An arginine on one of the target's helices sits between a glycine and an alanine, with little bulk on either side of its long, positively charged side chain. The target is a polyketide cyclase from Streptomyces, and the binder is an 89-residue miniprotein. All structures and binding outcomes here come from computation, not from experiment.

Target sequence: MARRLRPVGLDFTQIAPVCLVFAREVAAPPKTVFRALAEDVGGWSEWFGAVTSARPVEDGAGREVRLKGGTRFRETVVVAKPAEVYAYRVDETNAPGMSALLEEWRLTPAGTGTRVQWTFAADGPAVFRFVVNLGRAGLGRAFRDAVTSLDRRLAATRA

Starting binder: DNMSIREVLELLLIILDIIRAGFGNPAAAAADDEVYIYRRNPDGSLTLLQRLRRRRSRSRSRRRRLEEDAEIYNLLSDIIEALRRILAQ

Modelled complex:
């Protein structure tokens, strides 16, 4: 059942009761990574394994994302700073528990490549927070695998 | 604010689906990349919780890693299916 969440901005990454940060380096340069994240929203389903579809709405000011199993998110882009930061909050979802959710992708140069930081900032009941924290190693692996697939796709297009 | 038991199981299912997707990718199973996992503290500092890494190893080790990922994928699939049956009741 779809629920409307509390709107939050980027400052939520500083105050969220759950705030996990996943980080690794990739070979693609920051501009190339940013374009894949922010300018090719429809392409997310091709590299992020859990995503079955993603599309921009409102000329890119928002996103509609679906996961395997039928979970849906309607999101608002709160920051899109080229080659540096892409962040979006969830406005509506049929996922249970969360009262607020924001994801931030922060990119910094690492040689000719990029250090990618994915921040998952969330609020919800104690049980929600416990379950998310319990699954953090698995989420980290999912992040690693998704970003590995992305980097391989970007390497293929650069060749 | 509490979550019903049904809602907890639904959340677990979502997270397990996401996790399982990470084990179905052969390219990732072959990768020897590090991932750092932090908690962002209220004061803004980062606490390192875990370092995920897969060290380079002999060629048999790569095949073993692919086999291990497939086994975990199948285990997660069994758990996911069991949860779906419970939720369908």
């Amino acid at each position: 059942m779809a629920r409307r969440l509390r709107p939050v901005g980027l400052d939520f990454t500083q105050i969220a009761p759950v705030c996990l940060v996943f980080a690794r380096e990739v070979a693609a340069p920051p501009k190339t990574v940013f374009r894949a994240l922010a300018e090719d929203v429809g392409g997310w389903s091709e590299w992020f394994g859990a995503v079955t579809s993603a599309r921009p709405v409102e000329d890119g000011a928002g996103r509609e994302v679906r996961l395997k199993g039928g979970t849906r998110f309607r999101e608002t882009v709160v920051v899109a700073k080229p080659a540096e930061v892409y962040a979006y909050r969830v406005d509506e979802t049929n996922a249970p528990g969360m009262s607020a959710l924001l994801e931030e992708w922060r990119l910094t140069p690492a040689g000719t490549g990029t250090r990618v930081q994915w921040t998952f900032a969330a609020d919800g009941p104690a049980v929600f927070r416990f379950v998310v924290n319990l699954g953090r190693a698995g989420l980290g692996r999912a992040f690693r695998d998704a970003v590995t697939s992305l980097d391989r796709r970007l390497a293929a297009t650069r060749a | 604010d509490n979550m019903s038991i049904r809602e907890v199981l639904e959340l677990l299912l979502i997270i397990l689906d996401i996790i399982r997707a990470g084990f179905g990718n052969p390219a990732a199973a072959a990768a020897d990349d590090e991932v750092y996992i932090y908690r962002r503290n209220p004061d803004g500092s980062l606490t390192l919780l875990q370092r995920l890494r897969r060290r380079r190893s002999r060629s048999r080790s790569r095949r073993r890693r692919l086999e291990e990922d497939a086994e975990i994928y199948n285990l997660l699939s069994d758990i996911i299916e069991a949860l779906r049956r419970i939720l369908a009741q």

That arginine is Arg141, and at the start it forms a salt bridge with the binder's Asp69. The binder's first helix lies across a largely nonpolar patch, while its first strand pairs with a target strand. Each round makes several swaps in the parent, the best design so far.

What happens in round 1, with D17Y, F23Y and Y36F?

Result: The design comes out ahead in the prediction and becomes the parent. On the binder's first helix, Tyr17 rests against the target's Lys68 and Gly69, which aspartate only grazed. Tyr23 still lies against the target's Arg141, and Phe36 keeps its backbone hydrogen bond to the target's Ala23. The broader contact at 17 may help, but no swap is tested alone.

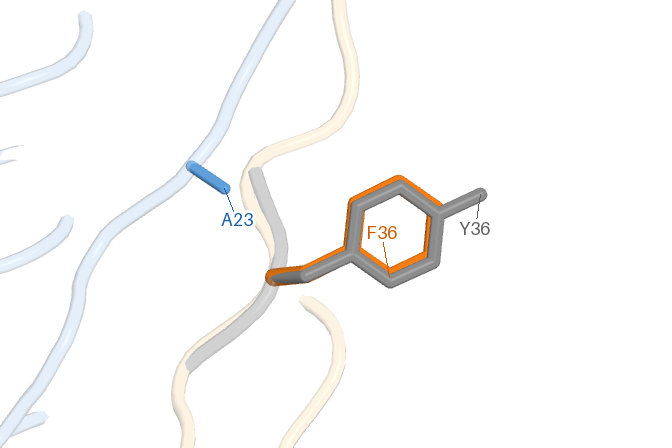
Y36F beside the target's Ala23, with the old side chain gray, the new one orange and target residues blue, as in all the close-ups. Only one of the repeated predictions is pictured each time, with dashes for its possible hydrogen bonds; the text counts only contacts that most of the models share.

How do E10Y and L46E fare in round 2?

Result: Predicted affinity falls, so the parent stays. Tyr10 meets the target's Pro96 just as glutamate did, and Glu46 puts a charge on the second strand, where it only brushes the target. The binder's Ile18 and Arg40 lose contact with the target's Ala50 and Thr13, respectively, suggesting a small shift in fit.

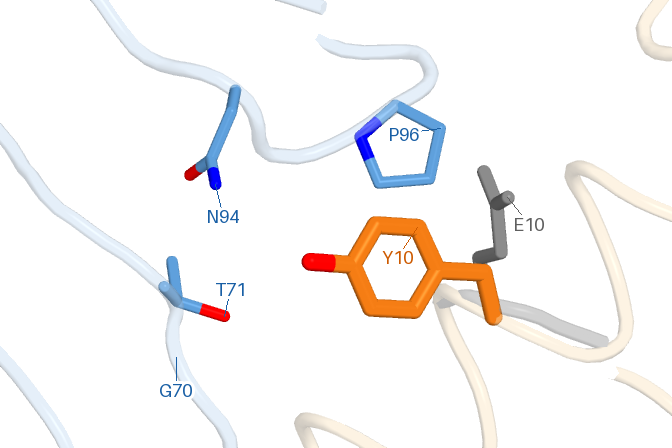
E10Y with the target's Gly70, Thr71, Asn94 and Pro96.

Round 3 tries F36W and R39S in the first strand; what follows?

Result: The pair is predicted to weaken binding and is dropped. Trp36 keeps the backbone bond and also reaches the target's Arg24, while binder position 39 stays marginal. The contacts do not explain the loss.

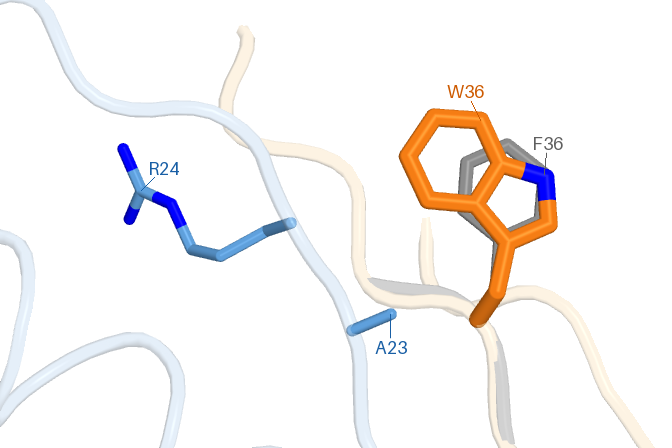
F36W with the target's Ala23 and Arg24.

What do G22S and A70Q do in round 4?

Result: Predicted affinity is about level, and the parent stands. At the end of the binder's first helix, Ser22 hydrogen-bonds to the target's Arg141 and touches Asp145, both of which glycine hardly reached. The binder's Asn25 also bonds to Asp145, while Gln70 has no lasting target contact. Extra hydrogen bonds do not guarantee a gain.

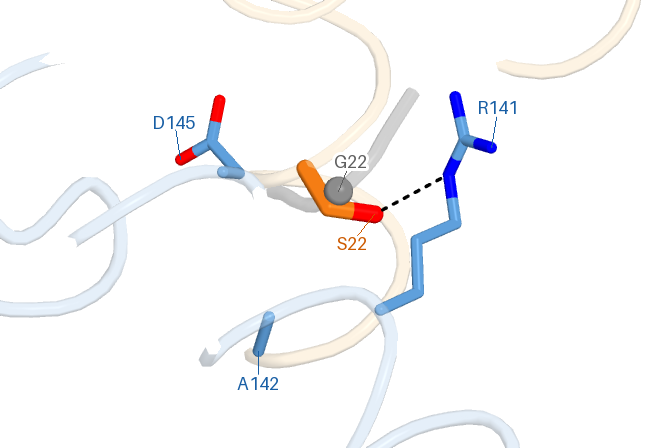
G22S with the target's Arg141, Ala142 and Asp145.

Where do Y17R, Y23Q and D69M lead in round 5?

Result: The design comes out far behind in the prediction and is discarded. The binder's Arg17 keeps contact with the target's Gly69 but not Lys68. Gln23 leaves the target's Arg141, and uncharged Met69 cannot keep the salt bridge to it. Stripping two partners from that arginine is a plausible cause.

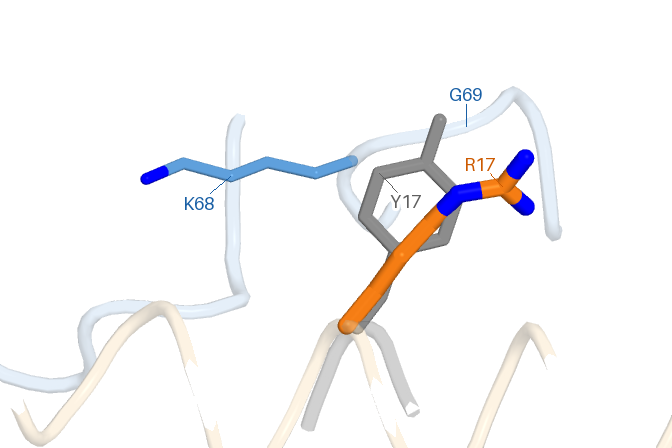
Y17R with the target's Lys68 and Gly69.

In round 6, what comes of E7Q, A28V and Y38R?

Result: These swaps are predicted to be damaging, and none is kept. Gln7 still touches the target's Pro96, and Val28 adds contact with its Thr148. Arg38 preserves the strand pairing but gives up tyrosine's packing on the target's Val21 and brings a positive charge near its Arg115, which may repel.

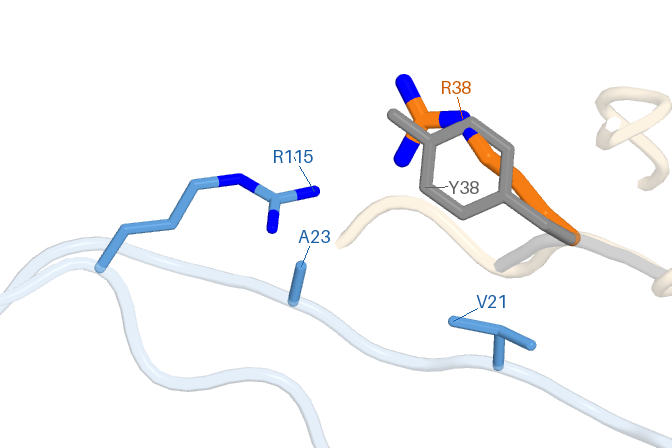
Y38R with the target's Val21, Ala23 and Arg115.

How does round 7 go, with Y23K and L52V?

Result: Predicted binding weakens, leaving the parent in place. Lys23 trades the ring's contact with the target's Arg141 for a salt bridge to Asp145, but sits near the like-charged Arg144. The shorter Val52 loses the target's Gly140. The binder's Asp69 bridge and some first-helix packing also go, perhaps outweighing the new charge pair.

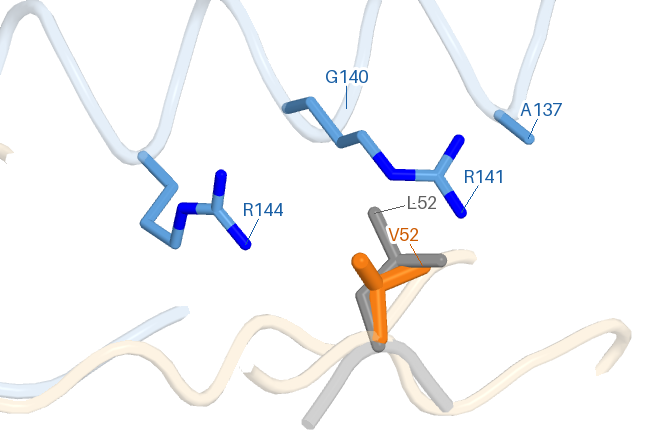
L52V with the target's Ala137, Gly140, Arg141 and Arg144.

What about M3L, E10A and E34I in round 8?

Result: The trio falls behind in the prediction and is set aside. Near the binder's N-terminus, Leu3 gains the target's Val127 but loses Pro96. Ala10 still touches that proline, and position 34 remains peripheral. The binder's Ile18 slips off the target's Ala50, though no clear cause emerges.

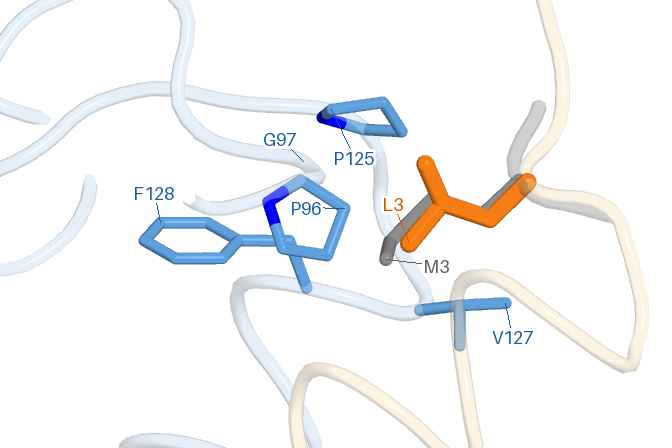
M3L with the target's Pro96, Gly97, Pro125, Val127 and Phe128.

Round 9 combines G22S, A30D and R54Y; with what effect?

Result: Predicted affinity rises, and all three enter the parent. Ser22 again bonds to the target's Arg141, now through backbone too. Tyr54 lies against the target's Arg144, where the old arginine made no stable contact and may have been repelled. Asp30 makes no lasting contact, but the backbones of the binder's Ala28 and Ala31 now bond to Arg144. Since G22S brought no gain in round 4, its companions probably matter.

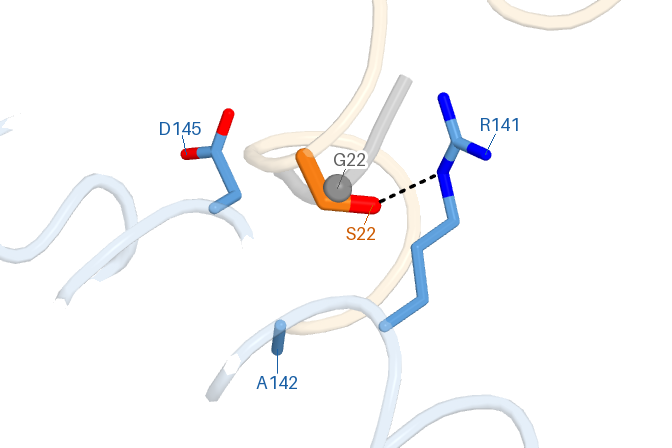
G22S with the target's Arg141, Ala142 and Asp145.

What do A29R and S45T bring in round 10?

Result: They are predicted to weaken binding, so neither stays. Arg29, on the binder's second helix, newly reaches the target's Thr148, while position 45 remains off the interface. Positive charge may suit this arginine-rich area poorly, but the contacts show no clash.

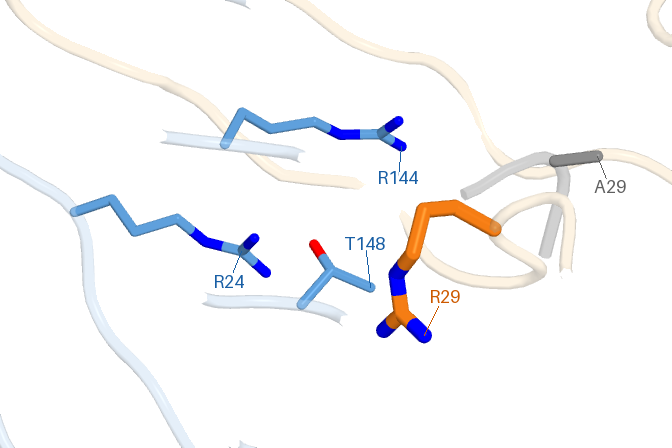
A29R with the target's Arg24, Arg144 and Thr148.

How does round 11 turn out, with Y17R and L52T?

Result: The pair is predicted to be advantageous and is carried forward. Arg17 again touches only the target's Gly69, and Thr52 gives up leucine's contact with its Gly140. The binder's Ser22 gains the target's Ala142, but other contacts are lost, so the benefit is hard to explain. It does suggest that round 5 suffered mainly from its other swaps.

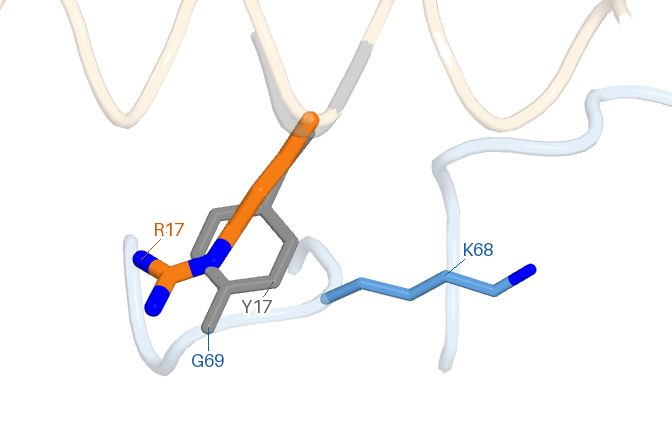
Y17R with the target's Lys68 and Gly69.

What follows from V8I, R17T and V35W in round 12?

Result: Predicted affinity drops, and the parent holds. Ile8 keeps the target's Val127, and Thr17 touches its Lys68 instead of Gly69. Trp35 shifts from the target's Arg24 to Arg141 while retaining Arg144. Its bulk may fit poorly between strand and helix, though the blame cannot be assigned.

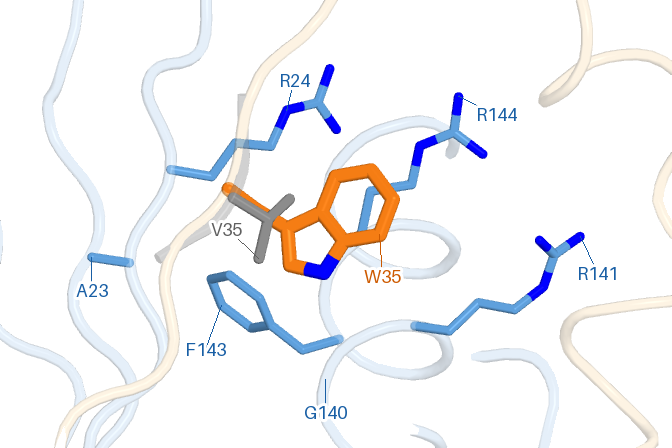
V35W with the target's Ala23, Arg24, Gly140, Arg141, Phe143 and Arg144.

Round 13 makes S22F, Y23Q and Q50Y; what is the outcome?

Result: The prediction puts this design far behind, and it is dropped. Phe22 reaches more target residues, including Phe48 and Gly49, but loses serine's bonds to Arg141. Gln23 and Tyr50 make no stable contact, and the binder's Asn25 loses its bonds to the target's Asp145 and Ser149. Added bulk seemingly cannot replace this polar network.

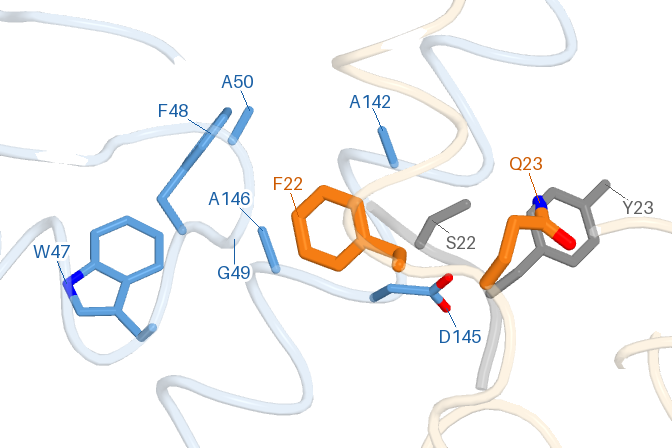
S22F and Y23Q with the target's Trp47, Phe48, Gly49, Ala50, Ala142, Asp145 and Ala146.

How do L12E and A27V compare in round 14?

Result: They are predicted to be tolerated, with no real gain, so the parent is unchanged. Glu12 touches the target's Val131 as leucine did, perhaps because the position is partly exposed. Val27 keeps the target's Arg152 and adds Thr148.

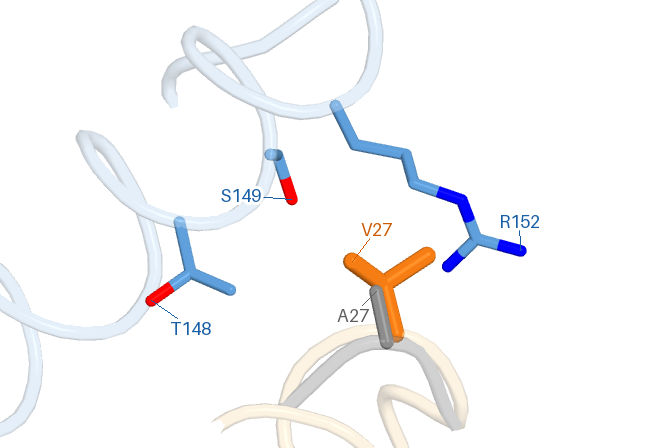
A27V with the target's Thr148, Ser149 and Arg152.

What happens with L11M, S22K and A28D in round 15?

Result: Predicted affinity falls sharply, and the swaps are discarded. Met11 keeps leucine's partners. Lys22 replaces hydrogen bonds with a like charge beside the target's Arg141, and Asp28 trades a backbone bond to Arg144 for a salt bridge to Arg152. The binder's Ile18 and Ala21 lose packing, as though repulsion were displacing the helix end.

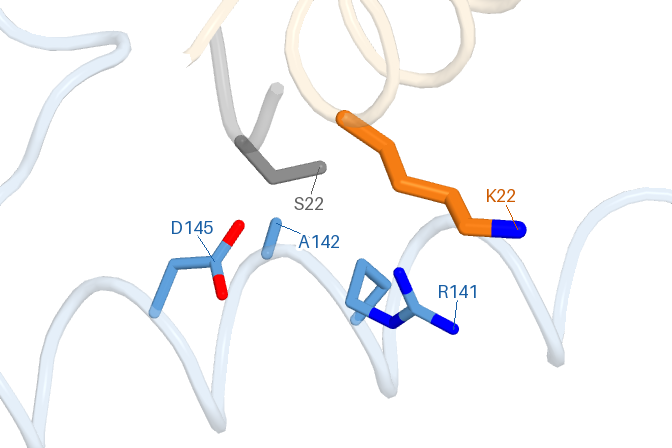
S22K with the target's Arg141, Ala142 and Asp145.

The best design is that of round 11, which comes out far ahead of the start in the prediction and has a confidently modelled interface. It carries D17R, G22S, F23Y, A30D, Y36F, L52T and R54Y.

Final binder: DNMSIREVLELLLIILRIIRASYGNPAAADADDEVFIYRRNPDGSLTLLQRTRYRRSRSRSRRRRLEEDAEIYNLLSDIIEALRRILAQ

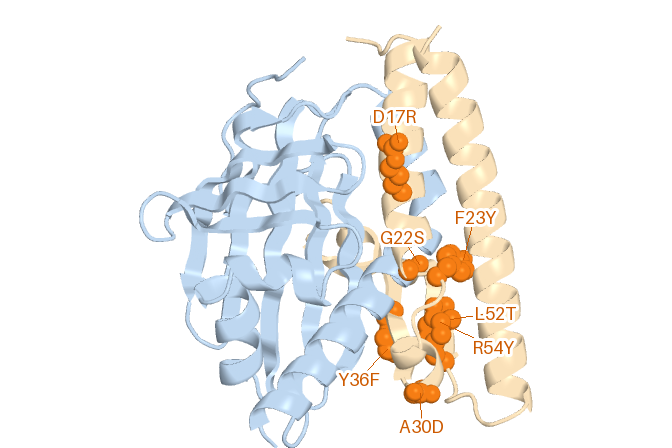
The final complex, with the target pale blue, the binder pale orange and side chains that differ from the start as orange spheres.

What does this target want? Since swaps come in groups, the lessons are inferences. The predictions favor nonpolar side chains at binder positions 3, 8, 11, 14, 15 and 18, covering the patch that includes the target's Leu67, Pro96, Val127, Phe128 and Val131. They keep backbone pairing from binder positions 36, 38 and 40 to the target's Ala23, Val21 and Cys19, with tyrosine at 38.

Around the target's Arg141, they favor a small hydrogen-bonding serine at binder position 22, an aromatic ring at 23 and aspartate at 69. Nearby, the binder's Asn25 bonds to the target's Asp145 and Ser149, while Asp33 and Tyr54 engage its Arg144. Binder positions 12, 17, 27 and 52 appear more forgiving. The predictions argue against positive charge at binder positions 22, 23, 29 and 38, large rings at 22 and 35, and swaps that leave the target's Arg141 without its partners.